User: The target is the ATP synthase epsilon chain from Fusobacterium.

Target sequence: MATSFMVKVVTPTKVVLEQEADFLLVRTTEGDMGILGNHFPLVAALADGQMKIRKDKREKFFRVEGGFIEISNNQVTILSNQAYPQEERVI

Starting nanobody, numbered sequentially along the chain: QLQLVESGGGLVQAGGSLRLSCTASGSAHAMGWFRQGPGKEREFVAVIWTSGGSTYYVDSVKGRFTISRDNAKNTLYLQMNSLKSEDTAVYYCAALPYSRGGRLYWGKGTRVTVSS

Structure prediction before any mutation:
């Protein structure tokens, strides 16, 4: 059973995304990182790249340009210069 | 290499105020405050983006804490009002340089203790 967690993506102008996820994929400056529920605490710098968020059978894709990701207390906060939606799909 | 030096921590009674400072050796894309309380994970507190001065706060400090920056002095501030015992933590300054692929830089932290 997938454990859900809250994801917020924030830019200087707005909150781009606030939803539950059972999986999140981001590109950090150290490489791609996949995140599941109850991930250990982490703060990392983000590279420009695609982010994928999945909840149940729906996947959403975003472009994220720089920033950092903070994971704690089963929550993920992404603070980015620019983030915008790309595609959605049903698996 | 970016260096960050925090100051301003100390002991304060609940309901009181403190102002933390963080002096940076250079410019950063965004700067922020994180904290780690006793027996807790390090958590995000507040961020300010250098261009435009936009800010964002964790819900538990909204309305009580104000992040600001003096660009001329390369100094980041955190004004903490209406302090509560749960705000007791080591507060860390963090910075993200402009360069793509740049690493996060951390200060050594400054301790804040809120007594009842």
């Amino acid at each position: 059973m997938a454990t859900s967690f809250m994801v917020k993506v924030v830019t200087p102008t707005k909150v781009v995304l606030e939803q539950e996820a059972d999986f999140l994929l981001v590109r950090t400056t150290e490489g791609d990182m996949g995140i599941l529920g109850n991930h250990f605490p982490l703060v990392a710098a983000l590279a420009d790249g695609q982010m994928k968020i999945r909840k149940d059978k729906r996947e959403k894709f975003f472009r994220v340009e720089g920033g950092f990701i903070e994971i704690s207390n089963n929550q993920v906060t992404i603070l980015s210069n620019q983030a915008y939606p790309q595609e959605e799909r049903v698996i | 290499q970016l260096q960050l030096v925090e100051s301003g921590g100390g002991l304060v009674q609940a309901g009181g105020s403190l102002r933390l400072s963080c002096t940076a050796s250079g410019s950063a894309h965004a700067m922020g405050w994180f904290r780690q309380g006793p027996g807790k994970e390090r958590e995000f507190v507040a961020v300010i983006w250098t261009s435009g001065g936009s800010t964002y706060y964790v819900d538990s400090v909204k309305g009580r804490f104000t992040i600001s920056r003096d660009n001329a002095k390369n100094t980041l501030y955190l004004q903490m009002n209406s302090l509560k015992s749960e705000d007791t933590a080591v507060y860390y300054c963090a910075a993200l340089p402009y360069s793509r692929g740049g690493r996060l830089y951390w200060g050594k932290g400054t301790r804040v203790t809120v007594s009842s």

All structures and binding effects here come from computation rather than measurement.

How would predicted binding shift if the binder took on A30E and L104Q?

Advisor: It would probably strengthen, and this variant becomes the current lead. The starting binder has no reliable placement on the target. Now its Gln104 rests against target Val43 and hydrogen-bonds to that residue's backbone, while Glu30 finds no lasting contact. The substitutions arrive together, so neither can take the credit alone.

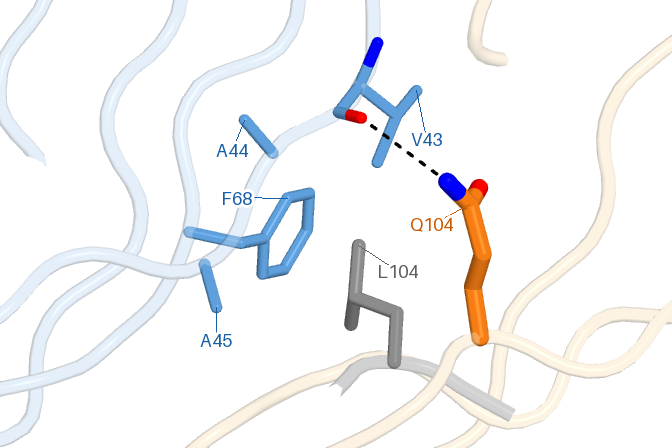
Binder substitution L104Q, with the old side chain gray and the new one orange, beside target Val43, Ala44, Ala45 and Phe68 in blue. Throughout, dashed lines are the polar contacts of just the one model drawn; some don't hold up in repeat predictions, and the text doesn't count them.

User: I'm worried H29N and Q104L might wreck binding. Should I be?

Advisor: No, they are predicted to enhance it greatly, and both carry forward. The restored Leu104 gives up the hydrogen bond but lies against target Val43, Ala44 and Phe68, a nonpolar patch that plausibly suits leucine better. Binder Val47 also gains contact with target Phe68, and binder Trp49 with target Ser80. Asn29 has no steady partner, though its effect is not isolated.

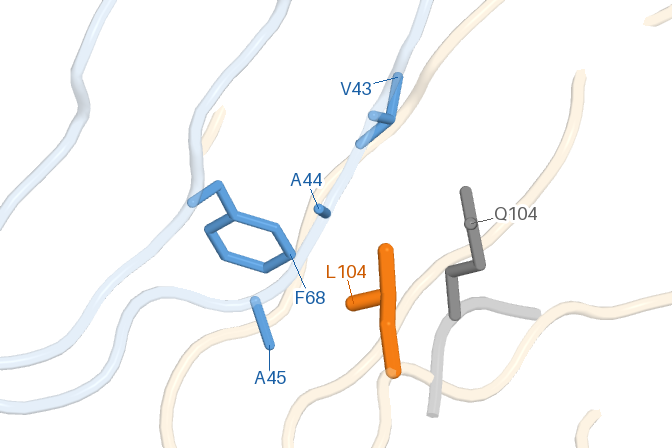
Binder substitution Q104L beside target Val43, Ala44, Ala45 and Phe68.

User: Tell me whether the G52L variant is predicted to gain or lose affinity.

Advisor: It gains predicted affinity and becomes the current lead. Binder Gly52 makes no stable contact, whereas Leu52 reaches target Pro12. Covering that nonpolar ring is a likely source of the gain.

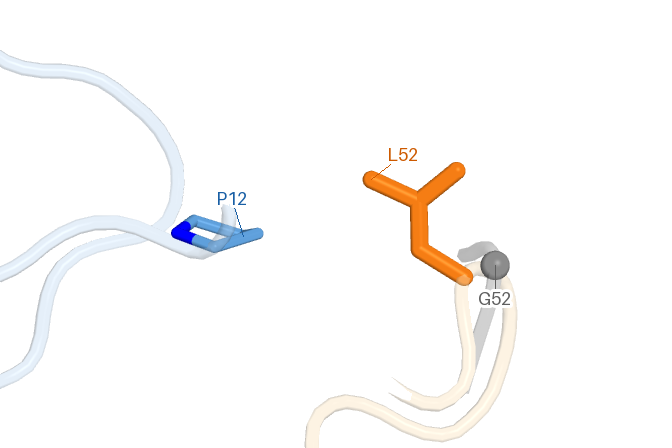
Binder substitution G52L beside target Pro12.

User: Does a variant with R100S and G102N retain less computed affinity than the current lead?

Advisor: Yes, far less is predicted, so the lead stands. Binder Arg100 forms salt bridges with target Asp48 and Glu65, which short, neutral serine cannot replace. Asn102, like the glycine before it, only grazes target Thr29 and Ala45. The lost charge pairing is the likelier cause.

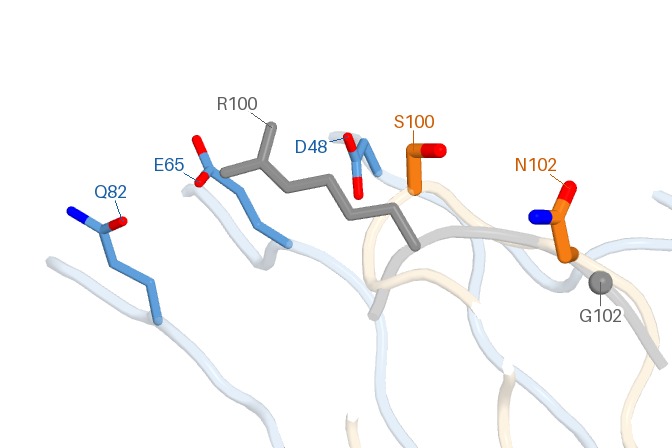
Binder substitutions R100S and G102N with target Asp48, Glu65 and Gln82.

User: In the model, do E30Q and L52P tighten or loosen the complex?

Advisor: They tighten the modelled complex, and both join the current lead. Binder Gln30 keeps glutamate's contact with target Phe68 and adds a hydrogen bond to the backbone of target Leu79, perhaps because an amide can donate one where a carboxylate cannot. Pro52 sits against target Pro12, as leucine does. Either substitution could contribute.

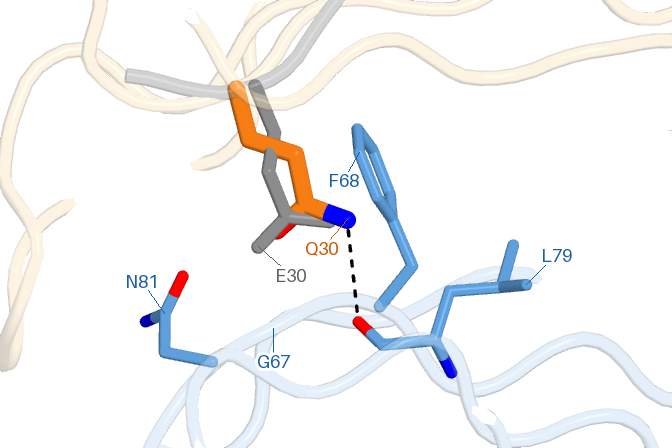
Binder substitution E30Q among target Gly67, Phe68, Leu79 and Asn81.

User: Is a variant with S54R and R100Y expected to bind less well than the current lead?

Advisor: Yes, much weaker binding is predicted, and neither substitution is kept. Arg54 still touches target Pro12 but loses serine's hydrogen bond to its backbone. Tyr100 merely brushes target Asp48, and the salt bridges disappear. Both polar losses may matter.

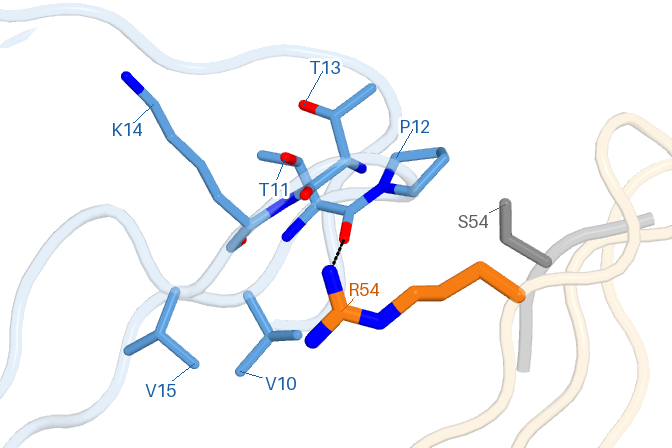
Binder substitution S54R beside the target stretch from Val10 to Val15.

User: How would predicted binding shift with Q30P and V47Y?

Advisor: It would likely weaken sharply, so the current lead stays. Pro30 loses glutamine's contact with target Phe68 and cannot donate its hydrogen bond to target Leu79. Tyr47 meets those same target residues, as valine does, but its bulk may disturb the fit nearby, where hydrogen bonds to target Glu70 and Asn73 vanish.

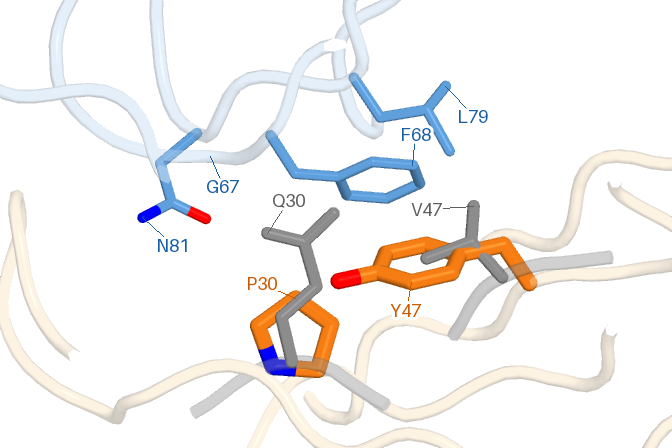
Binder substitutions Q30P and V47Y with target Gly67, Phe68, Leu79 and Asn81.

User: Should I worry that L104N might wreck binding?

Advisor: Yes, binding is predicted to worsen greatly, and the substitution is dropped. Asn104 hydrogen-bonds to the backbone of target Val43 and still meets Phe68, but loses leucine's packing against Val43 and Ala44. Binder Phe34 and Val47 also leave target Phe68. A hydrogen bond seems poor compensation for nonpolar coverage here.

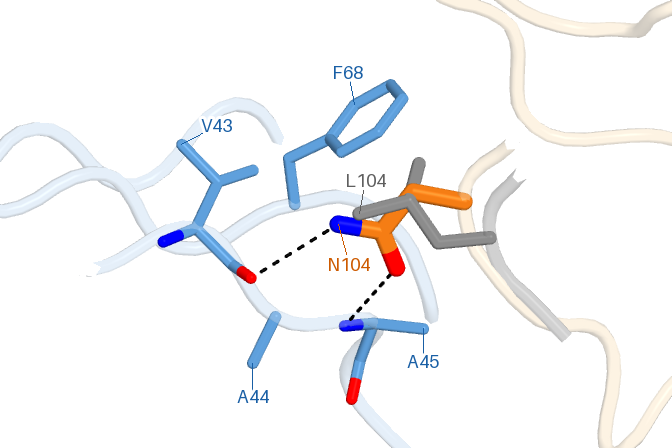
Binder substitution L104N beside target Val43, Ala44, Ala45 and Phe68.

User: Tell me whether G101S gains or loses computed affinity.

Advisor: Neither; predicted affinity is about the same, and the current lead keeps Gly101. Both glycine and serine only skim target Thr29, so the added hydroxyl appears to have little to do.

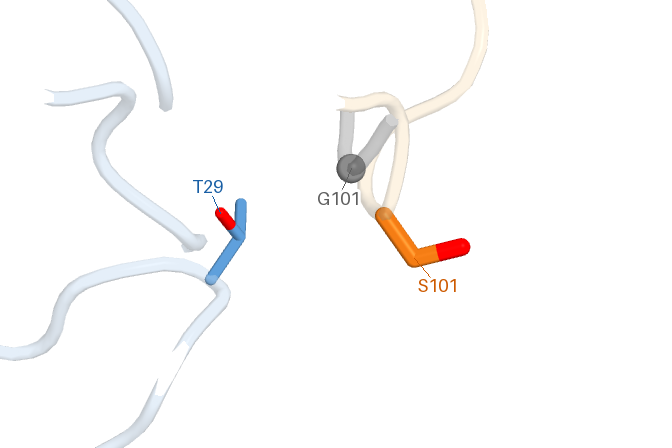
Binder substitution G101S beside target Thr29.

User: Does a variant with P52Y and Y56I retain less predicted affinity than the current lead?

Advisor: Yes, it is expected to retain far less and is set aside. Tyr52 preserves the contact with target Pro12. Ile56 keeps target Val10 and reaches Leu79, but gives up tyrosine's hydrogen bond and packing with target Lys8. That loss may hurt, as may replacing a rigid proline in the binder's loop.

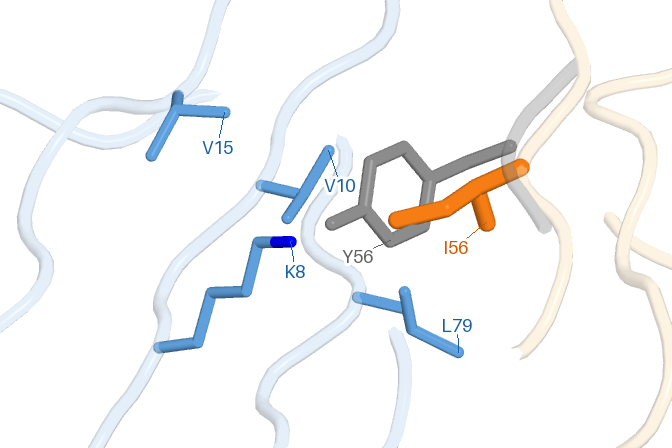
Binder substitution Y56I among target Lys8, Val10, Val15 and Leu79.

User: In the model, does L104M tighten or loosen the complex?

Advisor: Neither; the modelled complex is about as tight, and binder Leu104 stays. Methionine covers the same target residues, Val43, Ala44 and Phe68, which suggests that the patch accepts another nonpolar side chain of similar size.

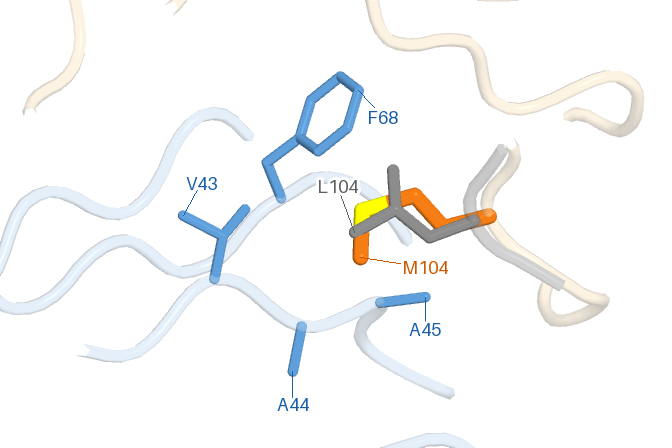
Binder substitution L104M beside target Val43, Ala44, Ala45 and Phe68.

User: Would the S54W variant be expected to bind less well than the current lead?

Advisor: Yes, weaker binding is predicted, so Ser54 remains. Tryptophan lies against target Pro12 and adds Thr13, but forfeits the hydrogen bond to the Pro12 backbone. A small, well-placed hydroxyl seems worth more here than extra surface.

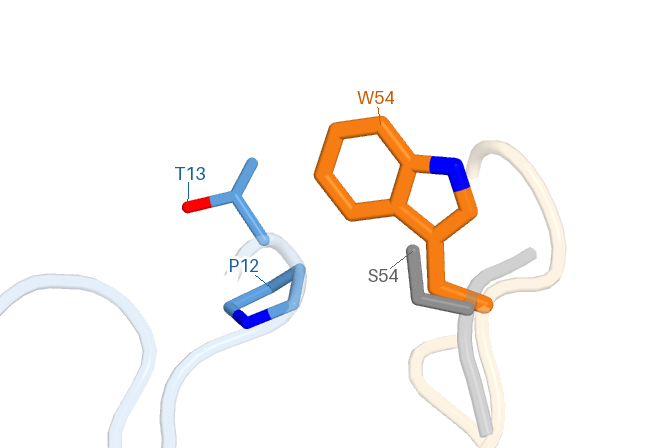
Binder substitution S54W beside target Pro12 and Thr13.

User: How would predicted binding shift if the binder took on R100E and L104A?

Advisor: It would likely weaken a great deal, and both are discarded. Glu100 loses arginine's salt bridges and carries the same charge as target Asp48 and Glu65. Ala104 still touches target Phe68 but appears too short for Val43 and Ala44. This round cannot separate the two costs.

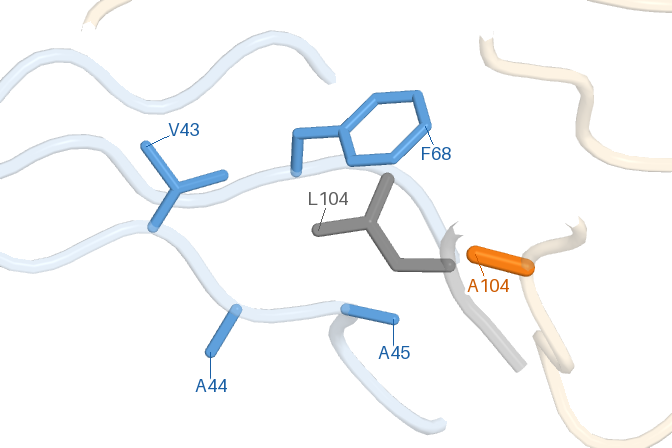
Binder substitution L104A beside target Val43, Ala44, Ala45 and Phe68.

User: I'm worried about R100S with G102V. Should I be?

Advisor: Yes, binding is predicted to worsen, leaving the current lead in place. Ser100 again abandons target Asp48 and Glu65, while Val102 scarcely reaches target Thr29 and Ala45. The drop is smaller than with R100S and G102N on an earlier lead, a difference these residues' contacts do not explain.

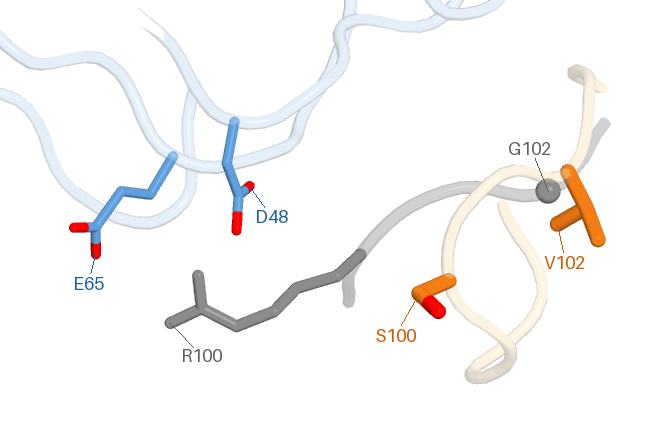
Binder substitutions R100S and G102V with target Asp48 and Glu65.

User: Tell me whether computed affinity rises or falls with A94W and A95F.

Advisor: Predicted affinity falls steeply, so both alanines stay. Trp94 keeps alanine's contact with target Phe68 and adds Leu79, while Phe95 loses even a faint touch on Phe68. Binder Gln30 and Val47 also come away from that ring, suggesting that the added bulk crowds out existing contacts.

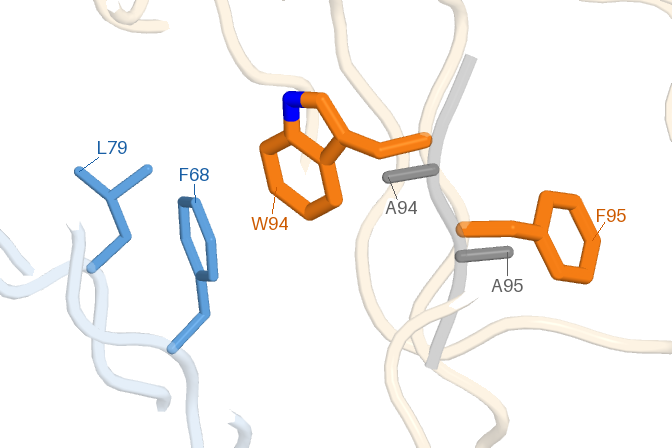
Binder substitutions A94W and A95F with target Phe68 and Leu79.

User: Does a variant with W49F and G102R retain less predicted affinity than the current lead?

Advisor: Yes, its computed affinity is far lower, and it is not kept. Phe49 preserves much of tryptophan's packing but loses target Val10. Lacking the indole NH, it also loses the hydrogen bonds to target Asn81 and the Ser80 backbone. Arg102 only grazes target Thr29, though replacing glycine could also strain the loop.

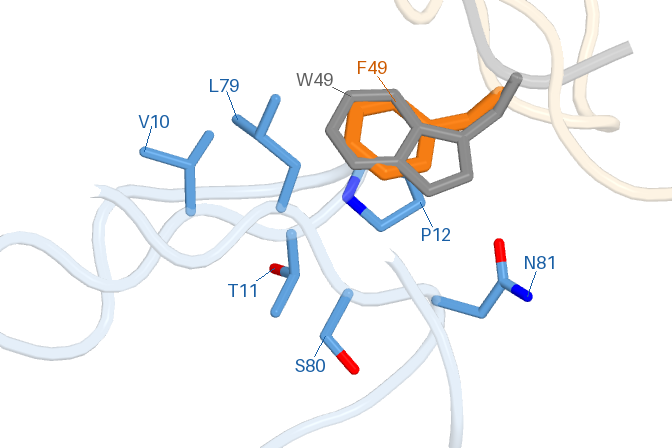
Binder substitution W49F among target Val10, Thr11, Pro12, Leu79, Ser80 and Asn81.

User: In the model, do Q30L and W49T tighten or loosen the complex?

Advisor: They loosen the modelled complex greatly, and neither carries forward. The binder settles in a different orientation. Leu30 touches target Phe68 without glutamine's hydrogen bond to Leu79, and Thr49 meets target Glu70 in place of tryptophan's broad site around Pro12 and Ser80. Losing those anchors plausibly lets the binder shift.

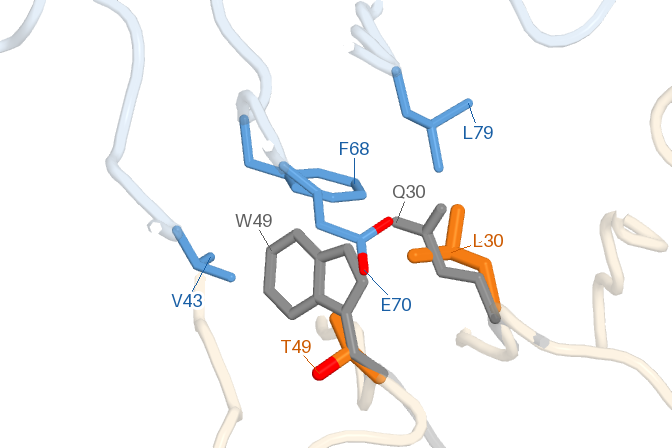
Binder substitutions Q30L and W49T, with the old binder laid onto the new pose, beside target Val43, Phe68, Glu70 and Leu79.

User: Which design is best overall?

Advisor: The lead from the fifth round, which is predicted to bind far better than the start and has a confidently modelled interface. It carries H29N, A30Q and G52P, with the original leucine back at position 104.

Final sequence: QLQLVESGGGLVQAGGSLRLSCTASGSANQMGWFRQGPGKEREFVAVIWTSPGSTYYVDSVKGRFTISRDNAKNTLYLQMNSLKSEDTAVYYCAALPYSRGGRLYWGKGTRVTVSS

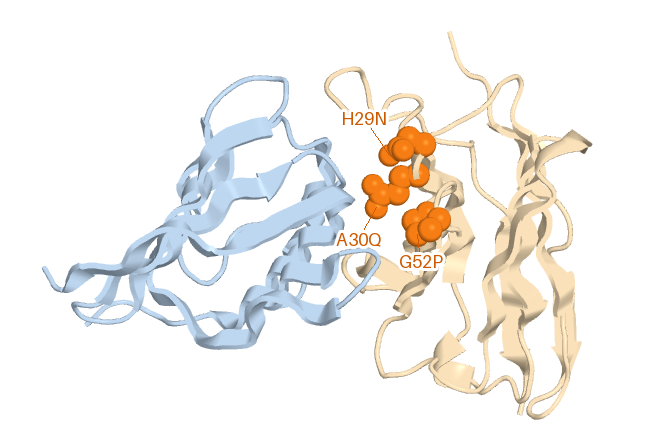
The whole final complex, with the target pale blue, the binder pale orange and the side chains that differ from the start as orange spheres.

User: What does this target want from a binder?

Advisor: The predictions favor a close nonpolar fit around target Phe68 and Val43, supplied by binder Phe34, Val47, Ala94, Leu96, Trp106 and a leucine or methionine at 104. Beside it, binder Trp49 offers a broad ring that can hydrogen-bond, and a nonpolar residue at 52 covers target Pro12.

Around that core, they favor specific polar partners: binder Gln30 for the target's Leu79 backbone, Ser54 for its Pro12 backbone, Tyr56 for its Lys8, and positively charged Arg100 for its Asp48 and Glu65.

Single substitutions argue against a short polar side chain at binder position 104 and a bulky one at 54. Paired substitutions argue, less conclusively, against removing Arg100, shrinking Trp49, enlarging positions 47, 94 and 95, or giving up the hydrogen bonds at 30 and 56.